User: The target is a bacterial TIGR04076 family protein: MHSLETLVEHAVQVEGVRKSDVRSGDWVLVDTRNSLYSIYVLGGGLYSVSGGWFDRKGLAPATLTINGCTWGGRAIKADMVAAPGLCLEFGNDIVTTRIQRIRLIRGRAGGRKPH

The starting binder is this nanobody: QVQLVESGGGLVQPGGSLRLSCVASGFPDNDDVVFGTGWFRQAPGKEREGLSRIDDYSGRVTSYSDSVKGRFTISRDNAKNTVYLQMNSLKPEDTAVYYCARLPRSSLGVSDDDYWGQGTQVTVSS

Here is the predicted structure of the unmutated complex.
Amino acid sequence: MHSLETLVEHAVQVEGVRKSDVRSGDWVLVDTRNSLYSIYVLGGGLYSVSGGWFDRKGLAPATLTINGCTWGGRAIKADMVAAPGLCLEFGNDIVTTRIQRIRLIRGRAGGRKPH
Amino acid sequence: QVQLVESGGGLVQPGGSLRLSCVASGFPDNDDVVFGTGWFRQAPGKEREGLSRIDDYSGRVTSYSDSVKGRFTISRDNAKNTVYLQMNSLKPEDTAVYYCARLPRSSLGVSDDDYWGQGTQVTVSS
């Protein structure tokens, strides 16, 4: 597996990422007002999250679900990993500031095959 | 430096009302998560109960405990950096120390590094 620094050269900026759009081995890079979150898709609804708040608290990488994206009101878009102009809510209920940019890096085969 | 100060507690008769205030100060504005303020209470011999939370940013209210639904209302005044808990139709069961906390989560979940006030006593008695 290549380091994230090497893989970022292949990132594609996208207008949003649904949970159904990602596969094990993908990376979702989320720029917020003050931070970059690096989200590795583990599969089965789980993600390995680094950056931002998790780095500052010494908790990265953290294995979490993602609740979805919120407007800052009552509604949550539970089918989204990230959407521009919304806030990302992780499964531990941490809510980012508004998302500024989203990049997607596709894993090669969506993960490793067993021998 | 970082402080939360509750006020507005006291003695009140059943059916009465109180408004609690939580004033926050000393918090930096460079964090990358949306904080909120939660109200909690703890009666003698009981576990601390989360009541409601309001976002610093949007004013979104995330939940009310079933025990206080329809009776308690959380609100905020951004200009005064103050969060309120309006408590109506008070019952003896509402007797507790009431705390506010600054939370980085959208829920009423707590952790060791959350910021807490010292608490204000509310007593509901004839």

Where do they meet?

Model: Every structure and binding outcome here is computed rather than measured. Numbering is sequential along each chain, not by an antibody scheme.

The binder's CDR1 makes backbone hydrogen bonds with target V95 and T97. Within it, D32 forms a salt bridge with target R56, and V33 nestles against target W53, I94 and V95. CDR2 meets the target loop G72 to R74, while CDR3 reaches target K57, E89, D93 and I94.

User: Call the best design so far the reference. True or false: the R105A mutant and the reference bind about equally?

Model: False; it is predicted to bind worse. Binder R105, in CDR3, lies against target D93 and I94. Alanine removes most of that side chain, plausibly costing contact surface, though the mutant has no reliable pose to confirm this.

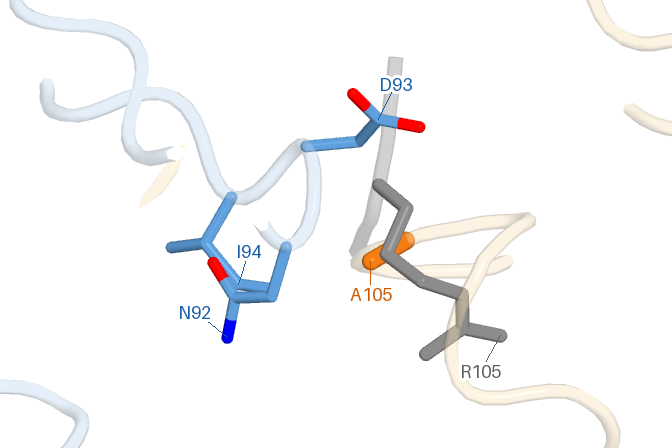
R105A is shown with the old side chain gray, the new one orange, and target N92, D93 and I94 blue. These views use one predicted model apiece and draw its polar contacts as dashes; a bond that most other predictions lack is treated as absent in the text.

User: What's the binding verdict on R105I?

Model: Unfavorable: weaker predicted binding, again without a dependable pose. Restoring some bulk is not enough, which suggests that arginine's reach or positive charge matters beside the target's acidic D93.

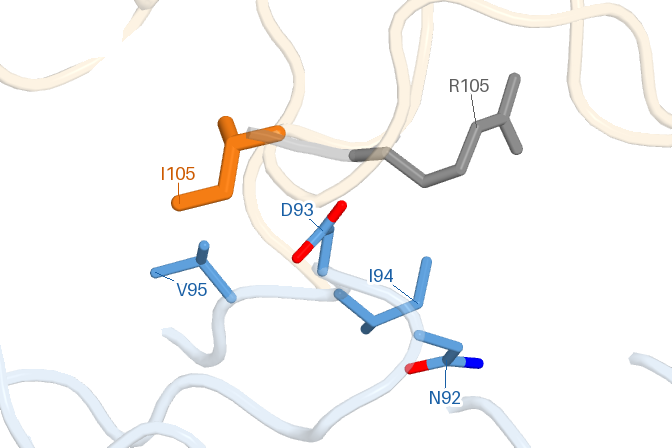
R105I is overlaid on the reference pose near target N92, D93, I94 and V95.

User: Does P104L bind more tightly or more loosely than the reference?

Model: More loosely, by prediction. Binder P104, in CDR3, touches target I94, whereas leucine's placement is uncertain. Both are nonpolar, so the difference may lie in how proline restrains the loop.

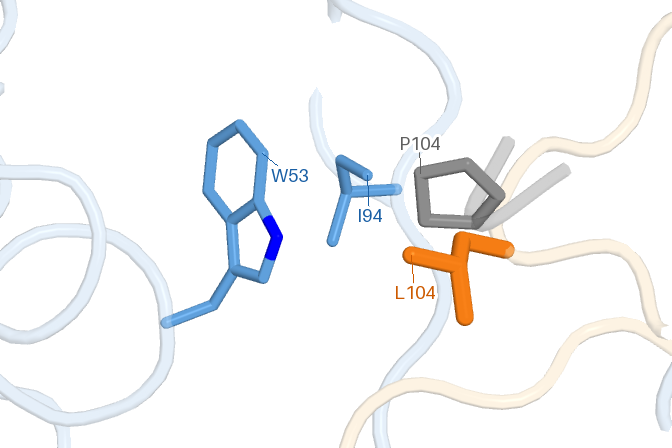
P104L appears beside target W53 and I94.

User: Does D32H+P104M+D113E promote or disrupt association?

Model: It severely disrupts predicted association. Originally, binder D32 hydrogen-bonds to target S35, Y37 and W53 and pairs with R56, while binder P104 meets target I94 and binder D113 pairs with target K57. The mutant's contacts cannot be trusted. Losing the negative charge at 32 is a plausible cause, but the three substitutions are not separated.

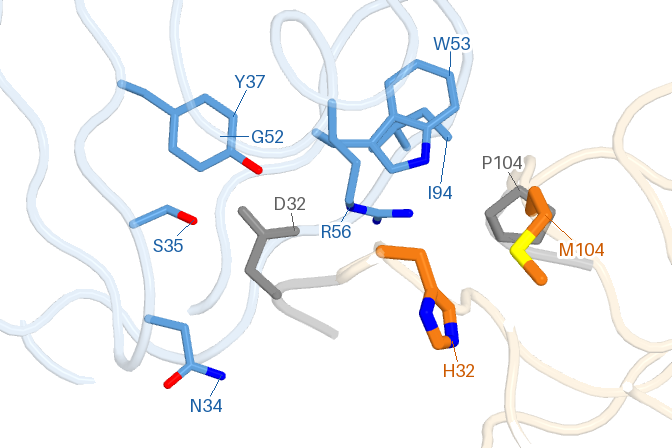
D32H and P104M are overlaid on the reference pose near target Y37, W53, R56 and I94.

User: Is D31G+V34I+S106R an upgrade or a downgrade?

Model: A predicted downgrade, so the starting design remains the reference. Its D31 and V34 make backbone hydrogen bonds to target N34 and V95, and its S106 bonds to target E89 and D93. No convincing arrangement emerges for the mutant. Glycine might loosen CDR1, or arginine might crowd the CDR3 contact.

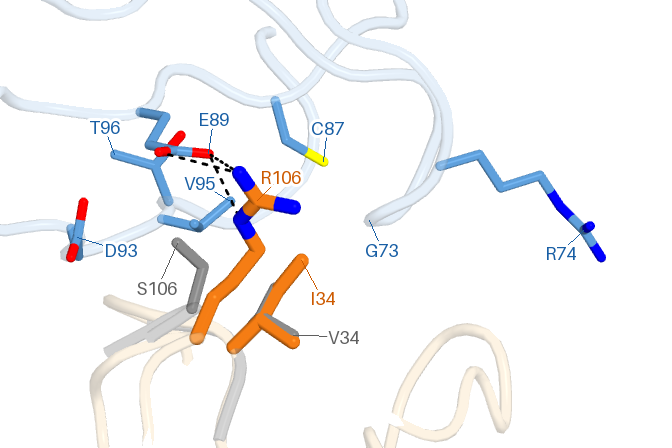
S106R and V34I are shown with target C87, E89, D93 and V95.

User: Is V33I an improvement or a step backward?

Model: An improvement in predicted binding, and it becomes the reference. Binder I33 touches the same target residues as valine: W53, I94 and V95. Its extra carbon probably fills this hydrophobic patch better. The gain comes despite binder S106 losing its hydrogen bond to target E89.

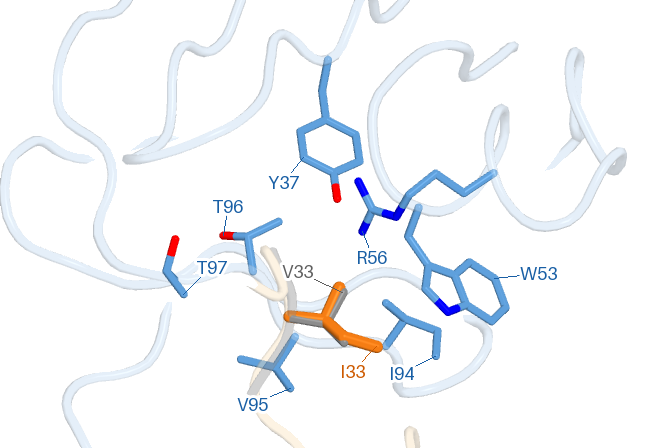
V33I appears among target W53, I94 and V95.

User: True or false: V34I+G59S+S106N and the reference bind about equally?

Model: False; the mutant is predicted to bind better, and all three substitutions carry forward. Binder I34 keeps valine's contacts with target V95 and also reaches C87, T96 and T97. Binder N106 keeps the backbone pairing with target D93, drops a second bond to it, and regains the bond to E89, perhaps through its longer side chain. Binder position 59, in CDR2, has no lasting contact either way. V34I appears in both a losing and a winning combination, so its own effect is unresolved.

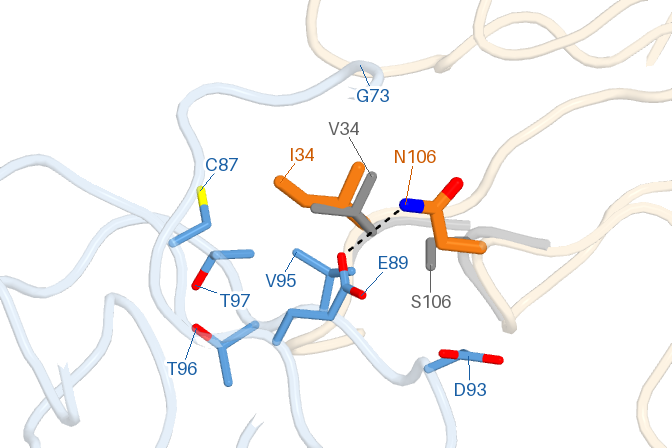
V34I and S106N are shown with target C87, E89, D93, V95, T96 and T97.

User: What's the verdict on I33V+I34V+Y57I?

Model: Unfavorable: weaker predicted binding, so the reference stands. Binder V33 retains only target W53, and binder V34 only target V95. In CDR2, binder Y57 rests against and hydrogen-bonds to target R98, which isoleucine does not. Thinner hydrophobic packing is a reasonable explanation, though binder D32 also loses its backbone bond with target T97.

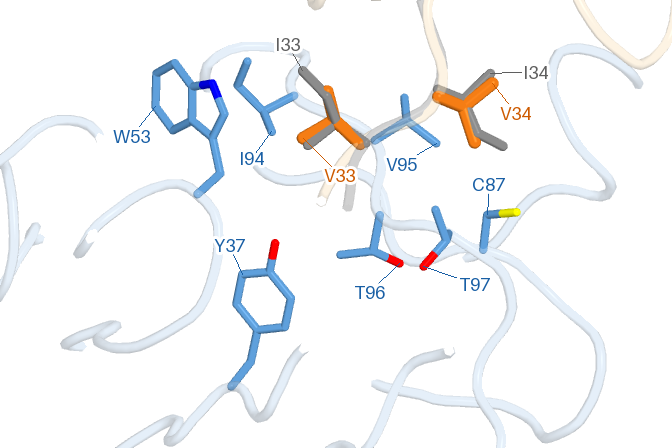
I33V and I34V appear near target W53, C87, I94, V95 and T97.

User: Does D32E+Y57A bind more tightly or more loosely?

Model: More tightly in the prediction, making it the new reference. In the preceding design, binder D32 sits toward target T32, N34, S35 and T97, without its original salt bridge. The longer E32 pairs with target R56 and lies along G52 and W53, keeping the backbone bond with T97. Binder A57 gives up the contact with target R98, which is evidently dispensable here. Glutamate's reach may explain the gain, but neither substitution is tested alone.

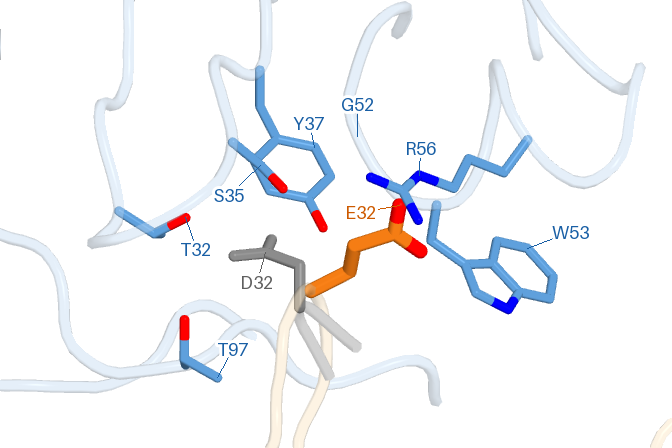
D32E is shown with target S35, Y37, G52, W53, R56 and T97.

User: Does E32D+I33L+R60K disrupt association or promote it?

Model: It is predicted to disrupt it badly. In the reference, binder E32 pairs with target R56, binder I33 fills the hydrophobic patch, and binder R60, in CDR2, covers target G72 and G73. The mutant cannot be placed reliably. Each substitution preserves chemical class, which suggests that length or shape matters at one or more of these positions.

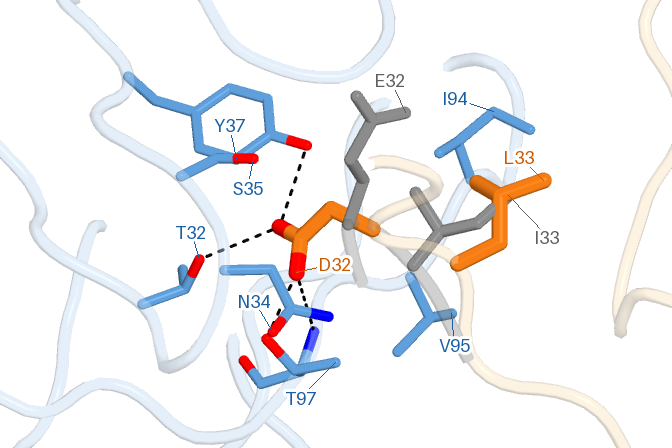
E32D and I33L appear near target S35, Y37, I94, V95 and T97.

User: Should E32D+N106S count as a downgrade or an upgrade?

Model: A large predicted downgrade. Binder D32 contacts target S35 and Y37 but misses G52, W53 and R56, while binder S106 lacks the bond to target E89. Both keep their backbone pairings, with target T97 and D93, so the shorter side chains may simply fall short of their charged partners.

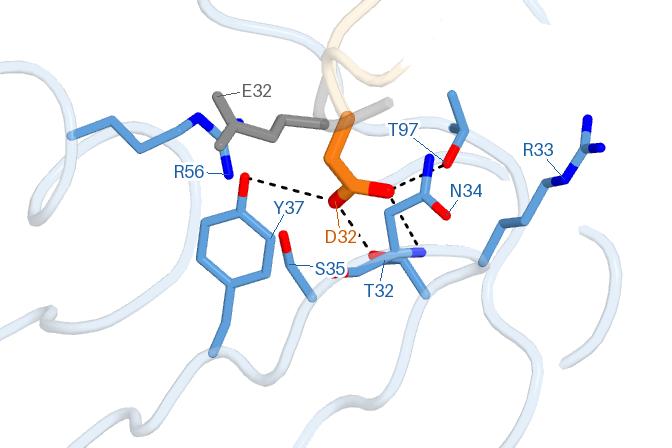
E32D is shown beside target S35, Y37, R56 and T97.

User: Is N106Y an improvement over the reference?

Model: No, it is predicted to be a big step backward. Binder N106 bonds to target E89 and the D93 backbone, while the tyrosine mutant has no trustworthy pose. The ring may be too bulky for a spot that suits a compact amide.

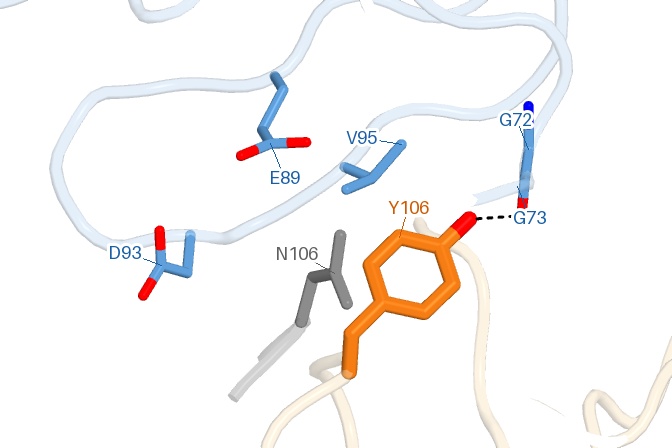
N106Y appears with target G72, G73, E89, D93 and V95.

User: True or false: R105K+D113G and the reference bind about equally?

Model: False; computed binding is far worse. Binder K105 still touches target D93 but lacks arginine's hydrogen bond to the target N92 backbone. Binder G113 loses the salt bridge to target K57. Either loss could contribute, so this does not show whether lysine alone is tolerated.

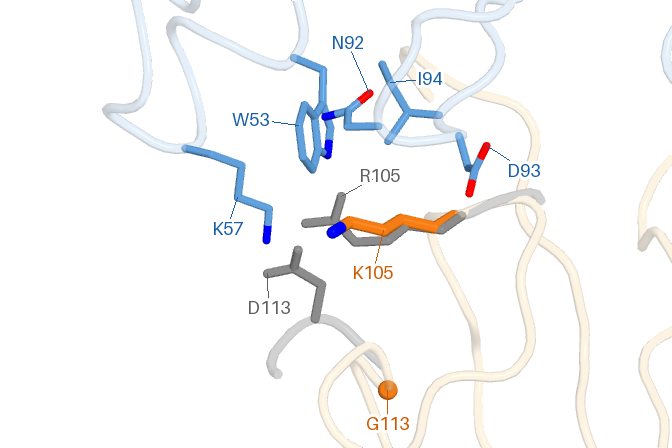
R105K+D113G is shown with target K57, N92, D93 and I94.

User: What's the verdict on I34H+R60Y+N106T?

Model: Unfavorable: much weaker predicted binding, and the reference is unchanged. There, binder I34 meets target V95 and T97, binder R60 meets the target's glycine pair, and binder N106 bonds to target E89. The mutant's geometry is uncertain. Polar histidine may suit V95 poorly and threonine may miss E89, but no single substitution can be blamed.

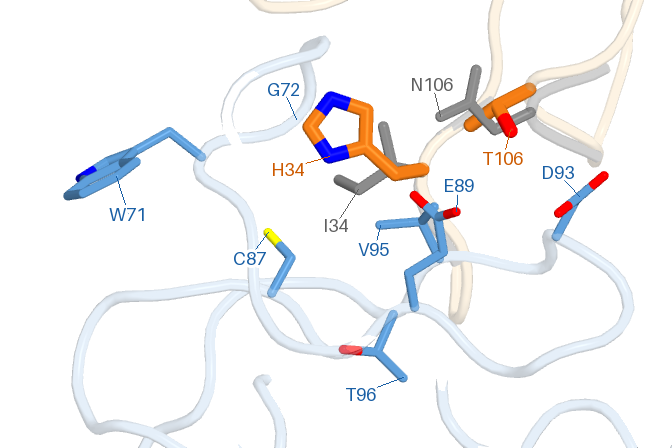
I34H and N106T appear near target C87, E89, D93 and V95.

User: Does N30D+R60L bind more tightly or more loosely?

Model: More tightly, as modelled, and both substitutions are kept. Binder D30, in CDR1, loses asparagine's backbone hydrogen bond to target N34. Binder L60 covers target G72 and G73 just as arginine does. Leucine may be easier to bury against glycines, especially near the target's positive R74, but the contacts alone do not explain the gain.

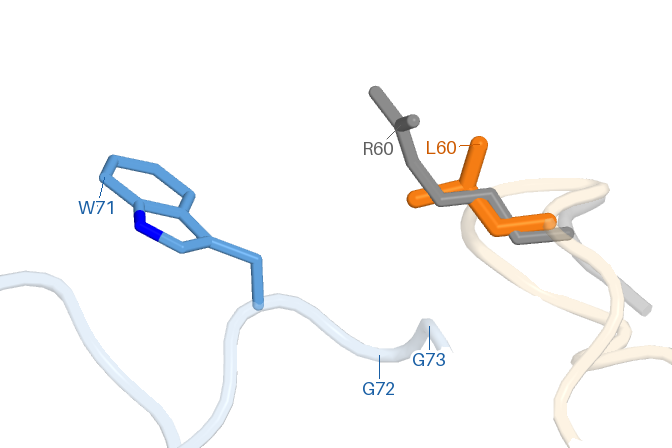
R60L is shown beside target W71, G72 and G73.

User: Does E32A promote or disrupt association?

Model: It strongly disrupts predicted association and is not kept. Binder E32 lies along target G52, W53 and R56, bonding to the W53 backbone and pairing with R56. Alanine has neither the length nor the charge for this, and no reliable pose emerges. As a lone substitution, it supports a central role for the glutamate side chain.

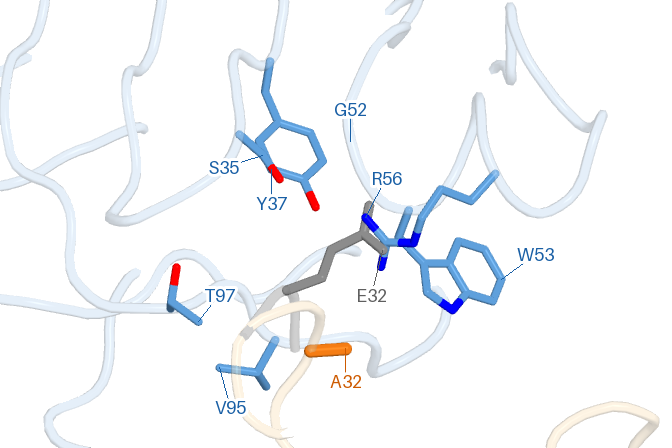
E32A appears among target Y37, G52, W53, R56 and T97.

User: Which design comes out best overall?

Model: The one carrying N30D+D32E+V33I+V34I+Y57A+G59S+R60L+S106N. It is predicted to bind far better than the start, with a confidently modelled interface.

Its sequence is: QVQLVESGGGLVQPGGSLRLSCVASGFPDDDEIIFGTGWFRQAPGKEREGLSRIDDASSLVTSYSDSVKGRFTISRDNAKNTVYLQMNSLKPEDTAVYYCARLPRNSLGVSDDDYWGQGTQVTVSS

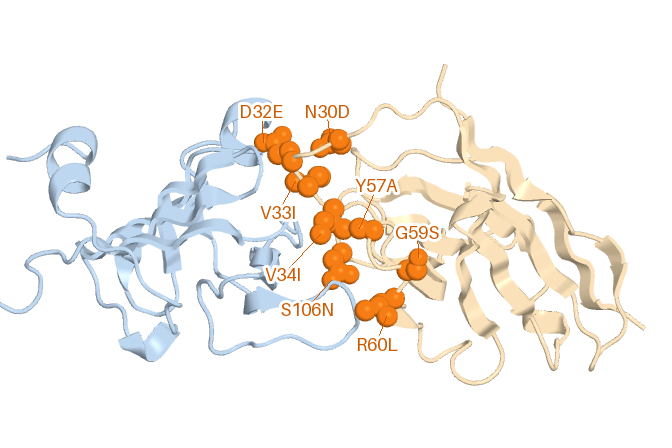
The final complex shows the target in pale blue and the binder in pale orange, with side chains that differ from the start as orange spheres.

User: What does this target want from a binder?

Model: The predictions favor a CDR1 that pairs its backbone with target V95 and T97. They favor glutamate at binder position 32, reaching target R56, and isoleucines at 33 and 34, covering the surface around target W53, I94 and V95. The evidence is direct for I33 but comes only from combinations for I34.

In CDR3, they favor R105 beside target N92 and D93, and a compact, polar N106 facing target E89. Keeping binder P104 is also supported, as is, less certainly, D113 opposite target K57. In CDR2, nonpolar L60 appears to suit the target's glycine loop, though its gain is shared with N30D.

The predictions argue against alanine at binder position 32, leucine at 104, alanine or isoleucine at 105, and tyrosine at 106. Even conservative swaps deserve caution: both combinations that shorten E32 to aspartate are predicted to bind far worse.